# Design review: a minibinder against CymR

The target is the HTH-type transcriptional regulator CymR from Verrucomicrobiota.

Target sequence: MKISVKVDYACRVMAELARLDGSGELAQIEHLARTEAVPANFLAQILGKLRTHGLIISRRGNLGGYKLSRPPEEISLYDIMVATEGDCLGLSGNFQGQSGRRLKQVWSEVRAALADKVKSYTLDQIAAKNPSEMYYI

Starting binder sequence: MRELTKEELRELLRKAVRESKNVYEAAYHFMSLLEDLGYDDDDKLINEYFKFFDENYEEVKNE

The predicted pose of the binder on its target:
């Protein structure tokens, strides 16, 4: 499994948006960039993907900002990964030969377990509001 | 989808910079313009266009 830099940046941005959720305040792009150490070009691409996949809402103009489209407990790590990179857990083998069917079964089970694990982490669990809480997940 | 020329990229950059108060807003607007033209599904090409952005942002901002 590989976690790209874009997925890492997207998760950081989404975590900050989750920490601000419920405050009524929209996050400014400069704030996201500086707080989560995300370069401007990556942030622009990531916010576009997150908006297009319906995970965030943007408000118009120079006074606008960003917020989650739904509560943090309804957004999983899997949702962020798919929005950012697409299906990065896909199987690429041709699964031919005497062992092909059984190996496809085995790898499909492994893929499903991994997918279940990343789906089990929601954004409210990732977005620690108190740093000490990170030690007890 | 054909590649944008440097002249076309520069015009998109001017558009993005004109309506932005900082590099972050300009980058977001530049990406939005690329999405509108259908370039959002080619990460390699997008990275090349953002290299152009990085190389030309200050010059265009100061026009």
């Amino acid at each position: 499994m590989k976690i790209s830099v874009k997925v890492d940046y997207a998760c950081r941005v989404m975590a900050e948006l989750a920490r601000l959720d419920g405050s009524g305040e929209l996050a400014q792009i400069e704030h996201l960039a500086r707080t989560e150490a995300v370069p401007a070009n990556f942030l622009a691409q990531i916010l576009g993907k997150l908006r297009t996949h319906g995970l965030i809402i943007s408000r118009r103009g120079n006074l606008g900002g960003y917020k989650l489209s739904r509560p943090p407990e309804e957004i999983s790590l899997y949702d962020i990964m798919v929005a950012t990179e697409g299906d990065c857990l896909g199987l690429s083998g041709n699964f031919q030969g005497q062992s092909g069917r059984r190996l496809k079964q085995v790898w499909s089970e492994v893929r499903a377990a991994l997918a279940d694990k990343v789906k089990s982490y929601t954004l409210d669990q990732i977005a620690a509001k108190n740093p000490s809480e990170m030690y007890y997940i | 989808m054909r590649e944008l020329t440097k002249e076309e990229l520069r015009e998109l950059l001017r558009k993005a910079v004109r309506e932005s108060k900082n590099v972050y807003e300009a980058a977001y607007h530049f990406m939005s313009l690329l999405e509108d033209l259908g370039y959002d599904d080619d990460d390699k090409l997008i990275n090349e266009y953002f290299k152009f952005f990085d190389e030309n942002y200050e010059e265009v901002k100061n026009e």

All structures and binding effects described here are computed, and none has been measured.

## The binder's second helix and its neighbours

Following the edit of binder Glu35 to Asp, the complex shows essentially unchanged predicted binding. Glu35 sits on the second helix and forms a salt bridge with target Arg51. Aspartate, one carbon shorter, forms the same bridge, which suggests that this pairing tolerates some difference in reach. The starting design remains the baseline.

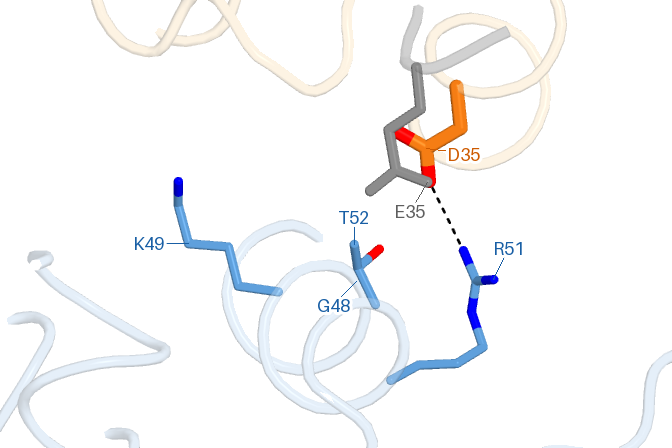
Binder Glu35 to Asp, with the old side chain in gray, the new one in orange, and target Gly48, Lys49, Arg51 and Thr52 in blue. Here and below, any dashes link polar atoms that lie close in one sampled model; the text follows the consensus of the predictions, so the two can differ.

Should the binder carry both Tyr24 to Phe and Glu25 to Gln, its affinity is predicted to rise. On the second helix, Phe24 keeps the tyrosine's contacts with target Ile29, Ala33 and Ala40, but no longer rests against Glu30. Binder Glu25 only grazes target Ile29 and Asn62, whereas Gln25 makes a hydrogen bond to target Glu30. A neutral amide that can donate a hydrogen bond plausibly suits this acidic neighbour better than another acid does, though this variant cannot divide the credit. Both edits enter the baseline.

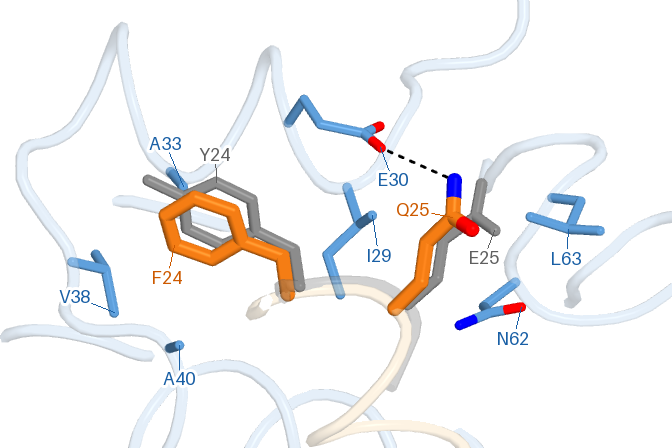
Binder Tyr24 to Phe and Glu25 to Gln, near target Ile29, Glu30, Ala33, Ala40 and Asn62.

Swapped into the baseline together, Asp43 to Met and Phe50 to Val severely impair predicted binding. Both lie on the binder's third helix, where Asp43 forms a salt bridge with target Lys49 and Phe50 lies against target Asn41 and Gln45. The variant cannot be placed reliably on the target, so its new contacts are unknown. Losing the charge, the broad ring or both could be responsible, and neither edit is kept.

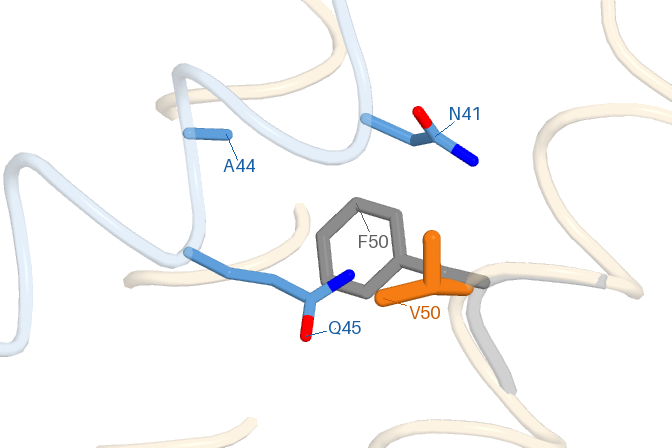
Binder Phe50 to Val, laid onto the earlier design's pose, with target Asn41, Ala44 and Gln45.

Per the model, binding after the edit of Asn22 to Gly moves sharply downward from the baseline. Asn22, in the loop leading into the binder's second helix, touches target Glu30 and makes a hydrogen bond to it. With glycine, no dependable bound arrangement emerges. Glycine removes the amide and makes a backbone more flexible, and either effect could weaken this end of the interface. Asn22 stays.

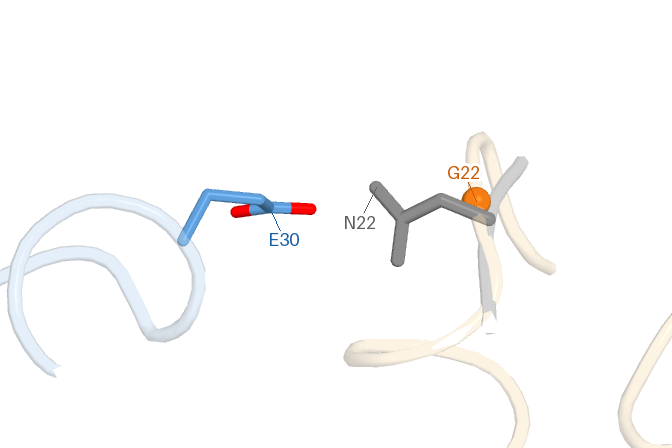
Binder Asn22 to Gly, beside target Glu30.

The predicted effect of Ala27 to Trp, judged against the baseline, is a large reduction in binding. Ala27 on the binder's second helix sits against target Ala40, and the tryptophan variant has no well-defined position on the target. Two alanines in contact bring their helices close together, so there is probably too little room for an indole ring. The baseline keeps its alanine.

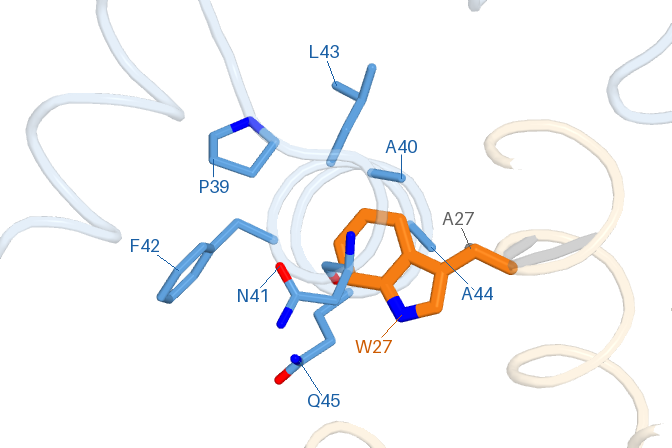
Binder Ala27 to Trp, superimposed on the earlier design's pose, with target residues Pro39 through Gln45.

Versus the baseline, the variant with Gln25 to Glu is predicted to bind worse. This restores the starting residue while leaving binder Phe24 in place, so it isolates position 25. The amide that bonds to target Glu30 becomes an acid, and the modelled complex becomes uncertain. Glutamine therefore contributes in this background, probably by offering a hydrogen bond where glutamate would bring like charges together. Gln25 is retained.

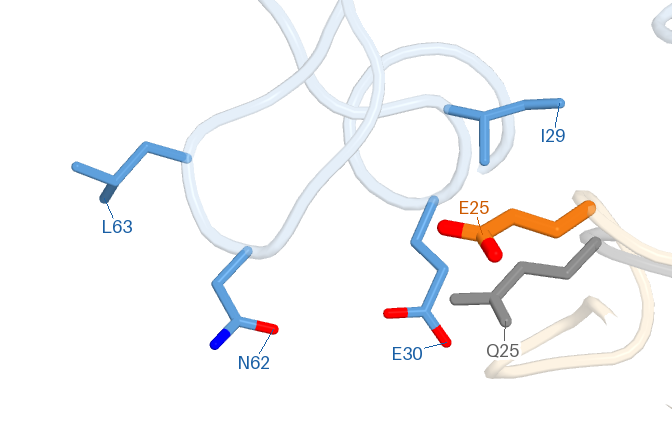
Binder Gln25 to Glu, with target Ile29, Glu30, Asn62 and Leu63.

Following the edit of binder Phe24 to Ala, the complex shows impaired binding in the prediction. The phenyl ring covers a nonpolar patch made of target Ile29, Ala33 and Ala40. The alanine variant yields no trustworthy placement, but a methyl group is presumably too small to bury the same surface. Phe24 remains in the baseline.

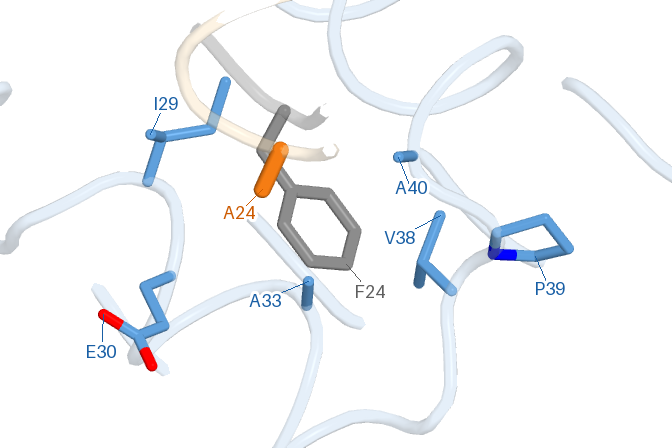
Binder Phe24 to Ala, facing target Ile29, Glu30, Ala33 and Ala40.

## The target helix at Gly48 and Arg51

Should the binder carry Glu35 to Asn, its affinity for the target is expected to fall. Asparagine has no charge with which to sustain the salt bridge to target Arg51, and the variant's binding geometry is unresolved. Since the similarly sized aspartate is tolerated in the starting design, a likely reading is that asparagine gives up the charge pair and supplies nothing in its place. The edit is dropped.

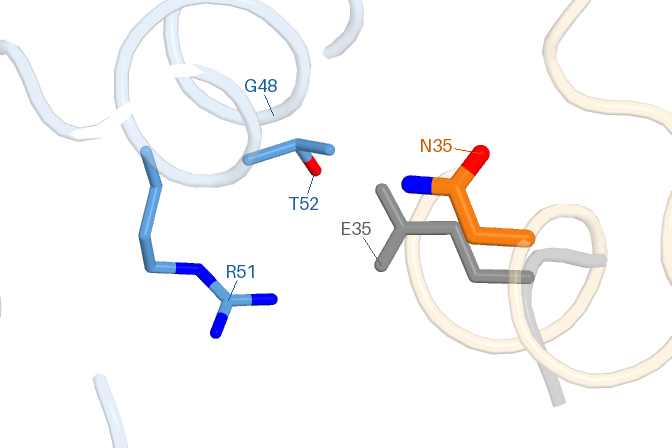
Binder Glu35 to Asn, with target Gly48, Arg51 and Thr52.

Swapped into the baseline, Glu35 to Met boosts predicted binding. The salt bridge to target Arg51 is lost here too, but methionine settles against target Gly48, and binder Tyr28 regains a contact with target Ala44 that it has in the starting design. Glycine leaves an exposed patch on a helix, which a long, flexible, nonpolar side chain can cover. Taken together, the variants at position 35 suggest that the charge is dispensable when useful packing replaces it. Met35 joins the baseline.

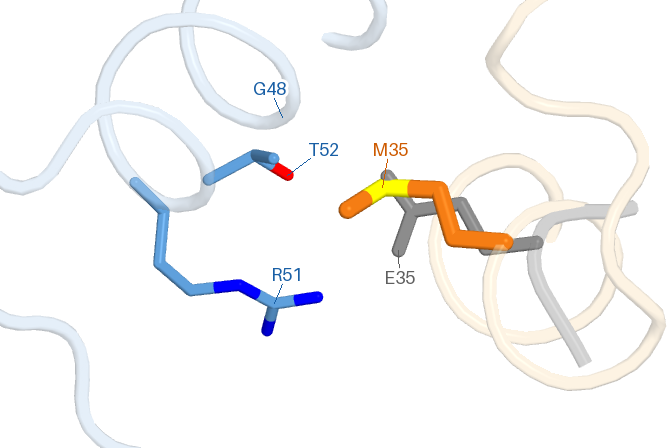
Binder Glu35 to Met, with target Gly48, Arg51 and Thr52.

## The binder's third helix and the interface rim

Per the model, binding after Lys21 to Ile and Asp43 to Asn moves far below the baseline. Binder Lys21, in a loop, only brushes target Asn62, and isoleucine finds no lasting partner there. On the third helix, Asn43 exchanges the salt bridge with target Lys49 for a hydrogen bond. The weaker attraction of a neutral amide to lysine could explain the drop, but the loop edit may share the blame. Both are discarded.

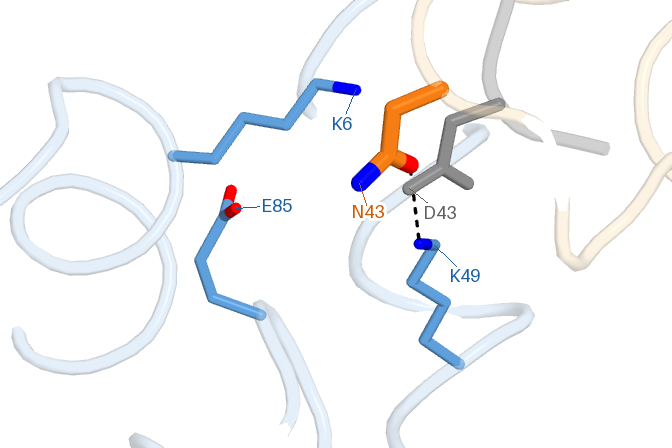
Binder Asp43 to Asn, near target Lys6, Lys49 and Glu85.

The computed effect of Asn47 to Gln on binding is a reduction from the baseline. This edit on the binder's third helix keeps the amide and extends it by one carbon. Both side chains make only glancing contact with target Lys6 and Gln45, so the contacts do not explain the loss. Asn47 stays.

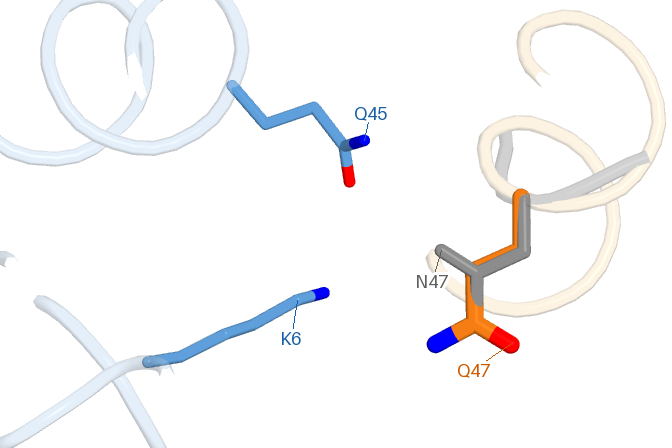
Binder Asn47 to Gln, beside target Lys6 and Gln45.

Versus the baseline, the variant combining Glu19 to Trp with Phe50 to Tyr is predicted to bind far worse. Glu19, on the binder's first helix, has no persistent contact with the target, while Phe50 now rests on target Asn41, Ala44 and Gln45. The variant gives no reliable complex to inspect. Tyrosine's hydroxyl may be hard to accommodate at a packed site, or tryptophan may disturb the binder elsewhere, and the two effects cannot be separated. Neither edit is carried forward.

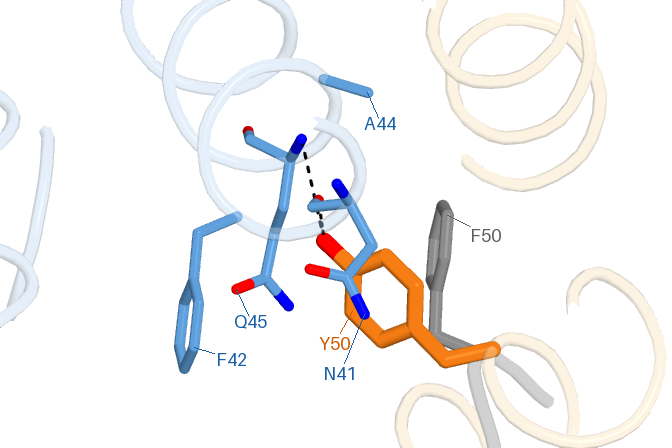
Binder Phe50 to Tyr, with target Asn41, Phe42, Ala44 and Gln45.

Following the edit of binder Asp43 to Tyr, the complex shows greatly impaired predicted binding. Tyrosine lies against target Lys49 and makes a hydrogen bond to the backbone of target Thr84, but the salt bridge to Lys49 is gone. The new contacts apparently fail to make up for the charge pair. As a single edit, this is the clearest evidence that position 43 favors an acid, and it agrees with the paired variants containing methionine or asparagine. Asp43 is kept.

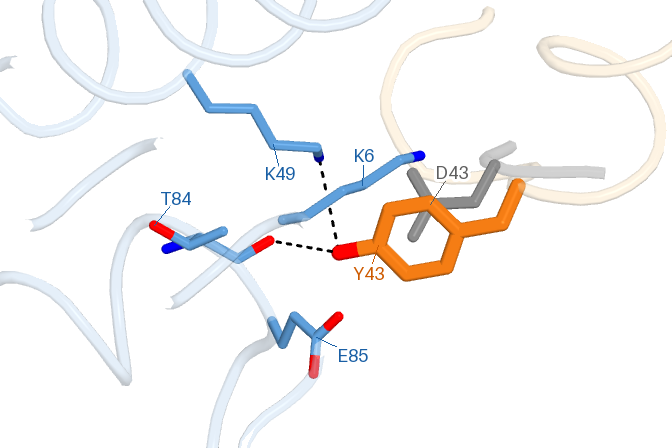
Binder Asp43 to Tyr, among target Lys6, Lys49, Thr84 and Glu85.

## Target Arg51 and Arg60

Should the binder carry Ser32 to Asp, its modelled affinity rises above the baseline. Serine, on the second helix, scarcely reaches target Arg51. Aspartate forms salt bridges with both that helical arginine and Arg60 in a target loop, and binder Asp54 also gains a contact with target Asn41. A carboxylate is a natural match for this positive patch, and it may be especially useful because Met35 offers Arg51 no charge partner. Asp32 becomes part of the baseline.

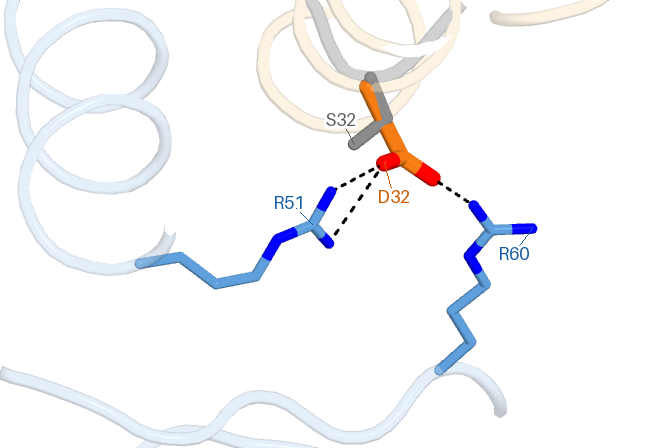
Binder Ser32 to Asp, with target Arg51 and Arg60.

## The target surface around Gln45

Swapped into the baseline as a pair, Ile46 to Thr and Asn47 to Gln strongly impair predicted binding. On the binder's third helix, threonine still touches target Gln45, though it has less nonpolar surface than isoleucine. In this baseline Asn47 makes a hydrogen bond to target Lys6, whereas glutamine only skims Lys6 and Gln45. Binder Asp54 also loses its packing against target Asn41. The glutamine edit is unfavorable alone in an earlier baseline, so threonine's share of the loss is unclear. Neither is adopted.

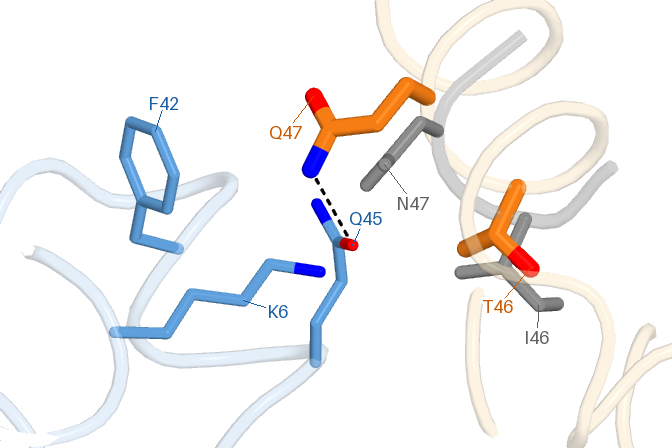
Binder Ile46 to Thr and Asn47 to Gln, near target Lys6, Phe42 and Gln45.

Per the model, binding after the edit of Phe50 to Leu moves steeply downward from the baseline. The binder's ring spans target Asn41, Ala44 and Gln45, and with leucine the binder has no convincing placement. Leucine is also hydrophobic, so the size and flat shape of phenylalanine probably matter. The paired variants containing valine or tyrosine are consistent with a narrow preference here. Phe50 remains.

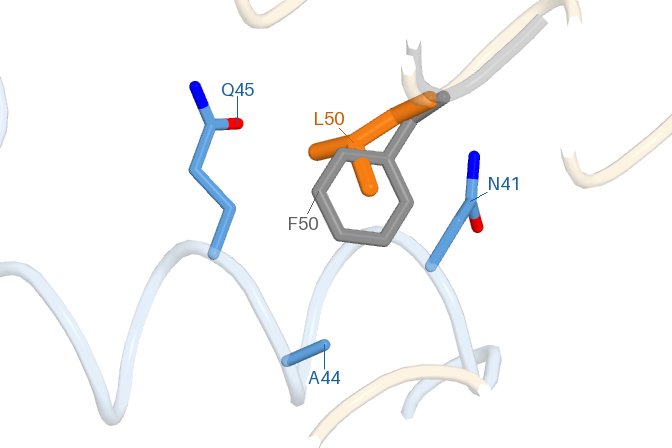
Binder Phe50 to Leu, facing target Asn41, Ala44 and Gln45.

The predicted effect of Met31 to Gln, judged against the baseline, is a large reduction in binding. At this site on the binder's second helix, both side chains lie against target Ala44 and Gln45, so the contacts alone do not account for the result. One possibility is that burying a polar amide costs its interactions with water without providing a hydrogen bond in return. Met31 is retained.

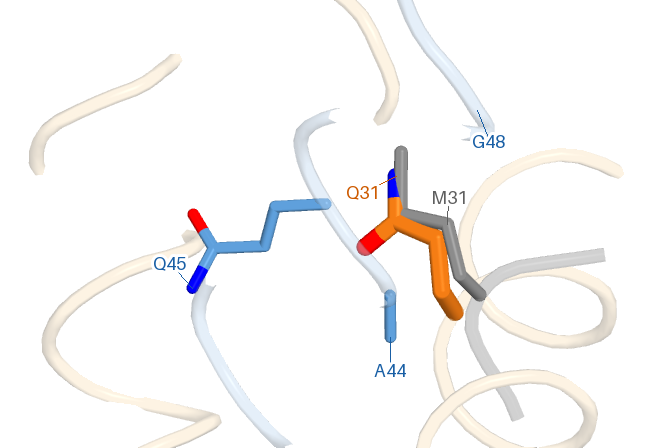
Binder Met31 to Gln, with target Ala44, Gln45 and Gly48.

## The whole interface

The best design carries Tyr24 to Phe, Glu25 to Gln, Ser32 to Asp and Glu35 to Met. It is predicted to bind far better than the starting design, and its interface is modelled with confidence.

Final binder sequence: MRELTKEELRELLRKAVRESKNVFQAAYHFMDLLMDLGYDDDDKLINEYFKFFDENYEEVKNE

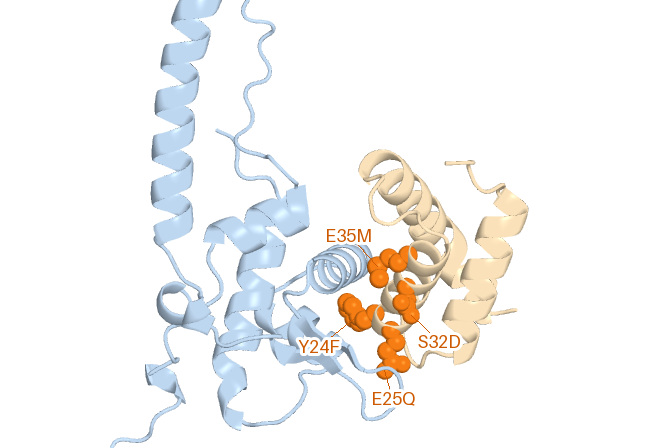
The final complex, with the target in pale blue, the binder in pale orange and the side chains that differ from the start as orange spheres.

The predictions favor a largely nonpolar centre built on the binder's second helix. It has an aromatic ring at position 24 over target Ile29, Ala33 and Ala40, a small residue at 27 against target Ala40, and methionines at 31 and 35 along target Ala44, Gln45 and Gly48. From the third helix, Phe50 covers target Asn41, Ala44 and Gln45, while Ile46, never edited alone, adds packing on Gln45. Binder Tyr28 touches target Ile29, Ala44, Leu47 and Tyr66 and makes hydrogen bonds to Arg51 and Ser58, although no variant tests it.

Around that centre, the predictions favor matched polar partners. Binder acids at 32 and 43 meet the target's Arg51 and Arg60 pair and its Lys49, respectively. Neutral amides at binder positions 22 and 25 bond to target Glu30, and the short amide of Asn47 meets target Lys6.

On the binder, they argue against bulk at 27, glycine at 22, an acid at 25, smaller side chains at 24 or 50, glutamine at 31 or 47, asparagine at 35, and loss of the charge at 43. Each salt bridge is best judged at its own site: giving one up for methionine's packing improves predicted binding at position 35, while giving one up for tyrosine's contacts greatly weakens it at position 43.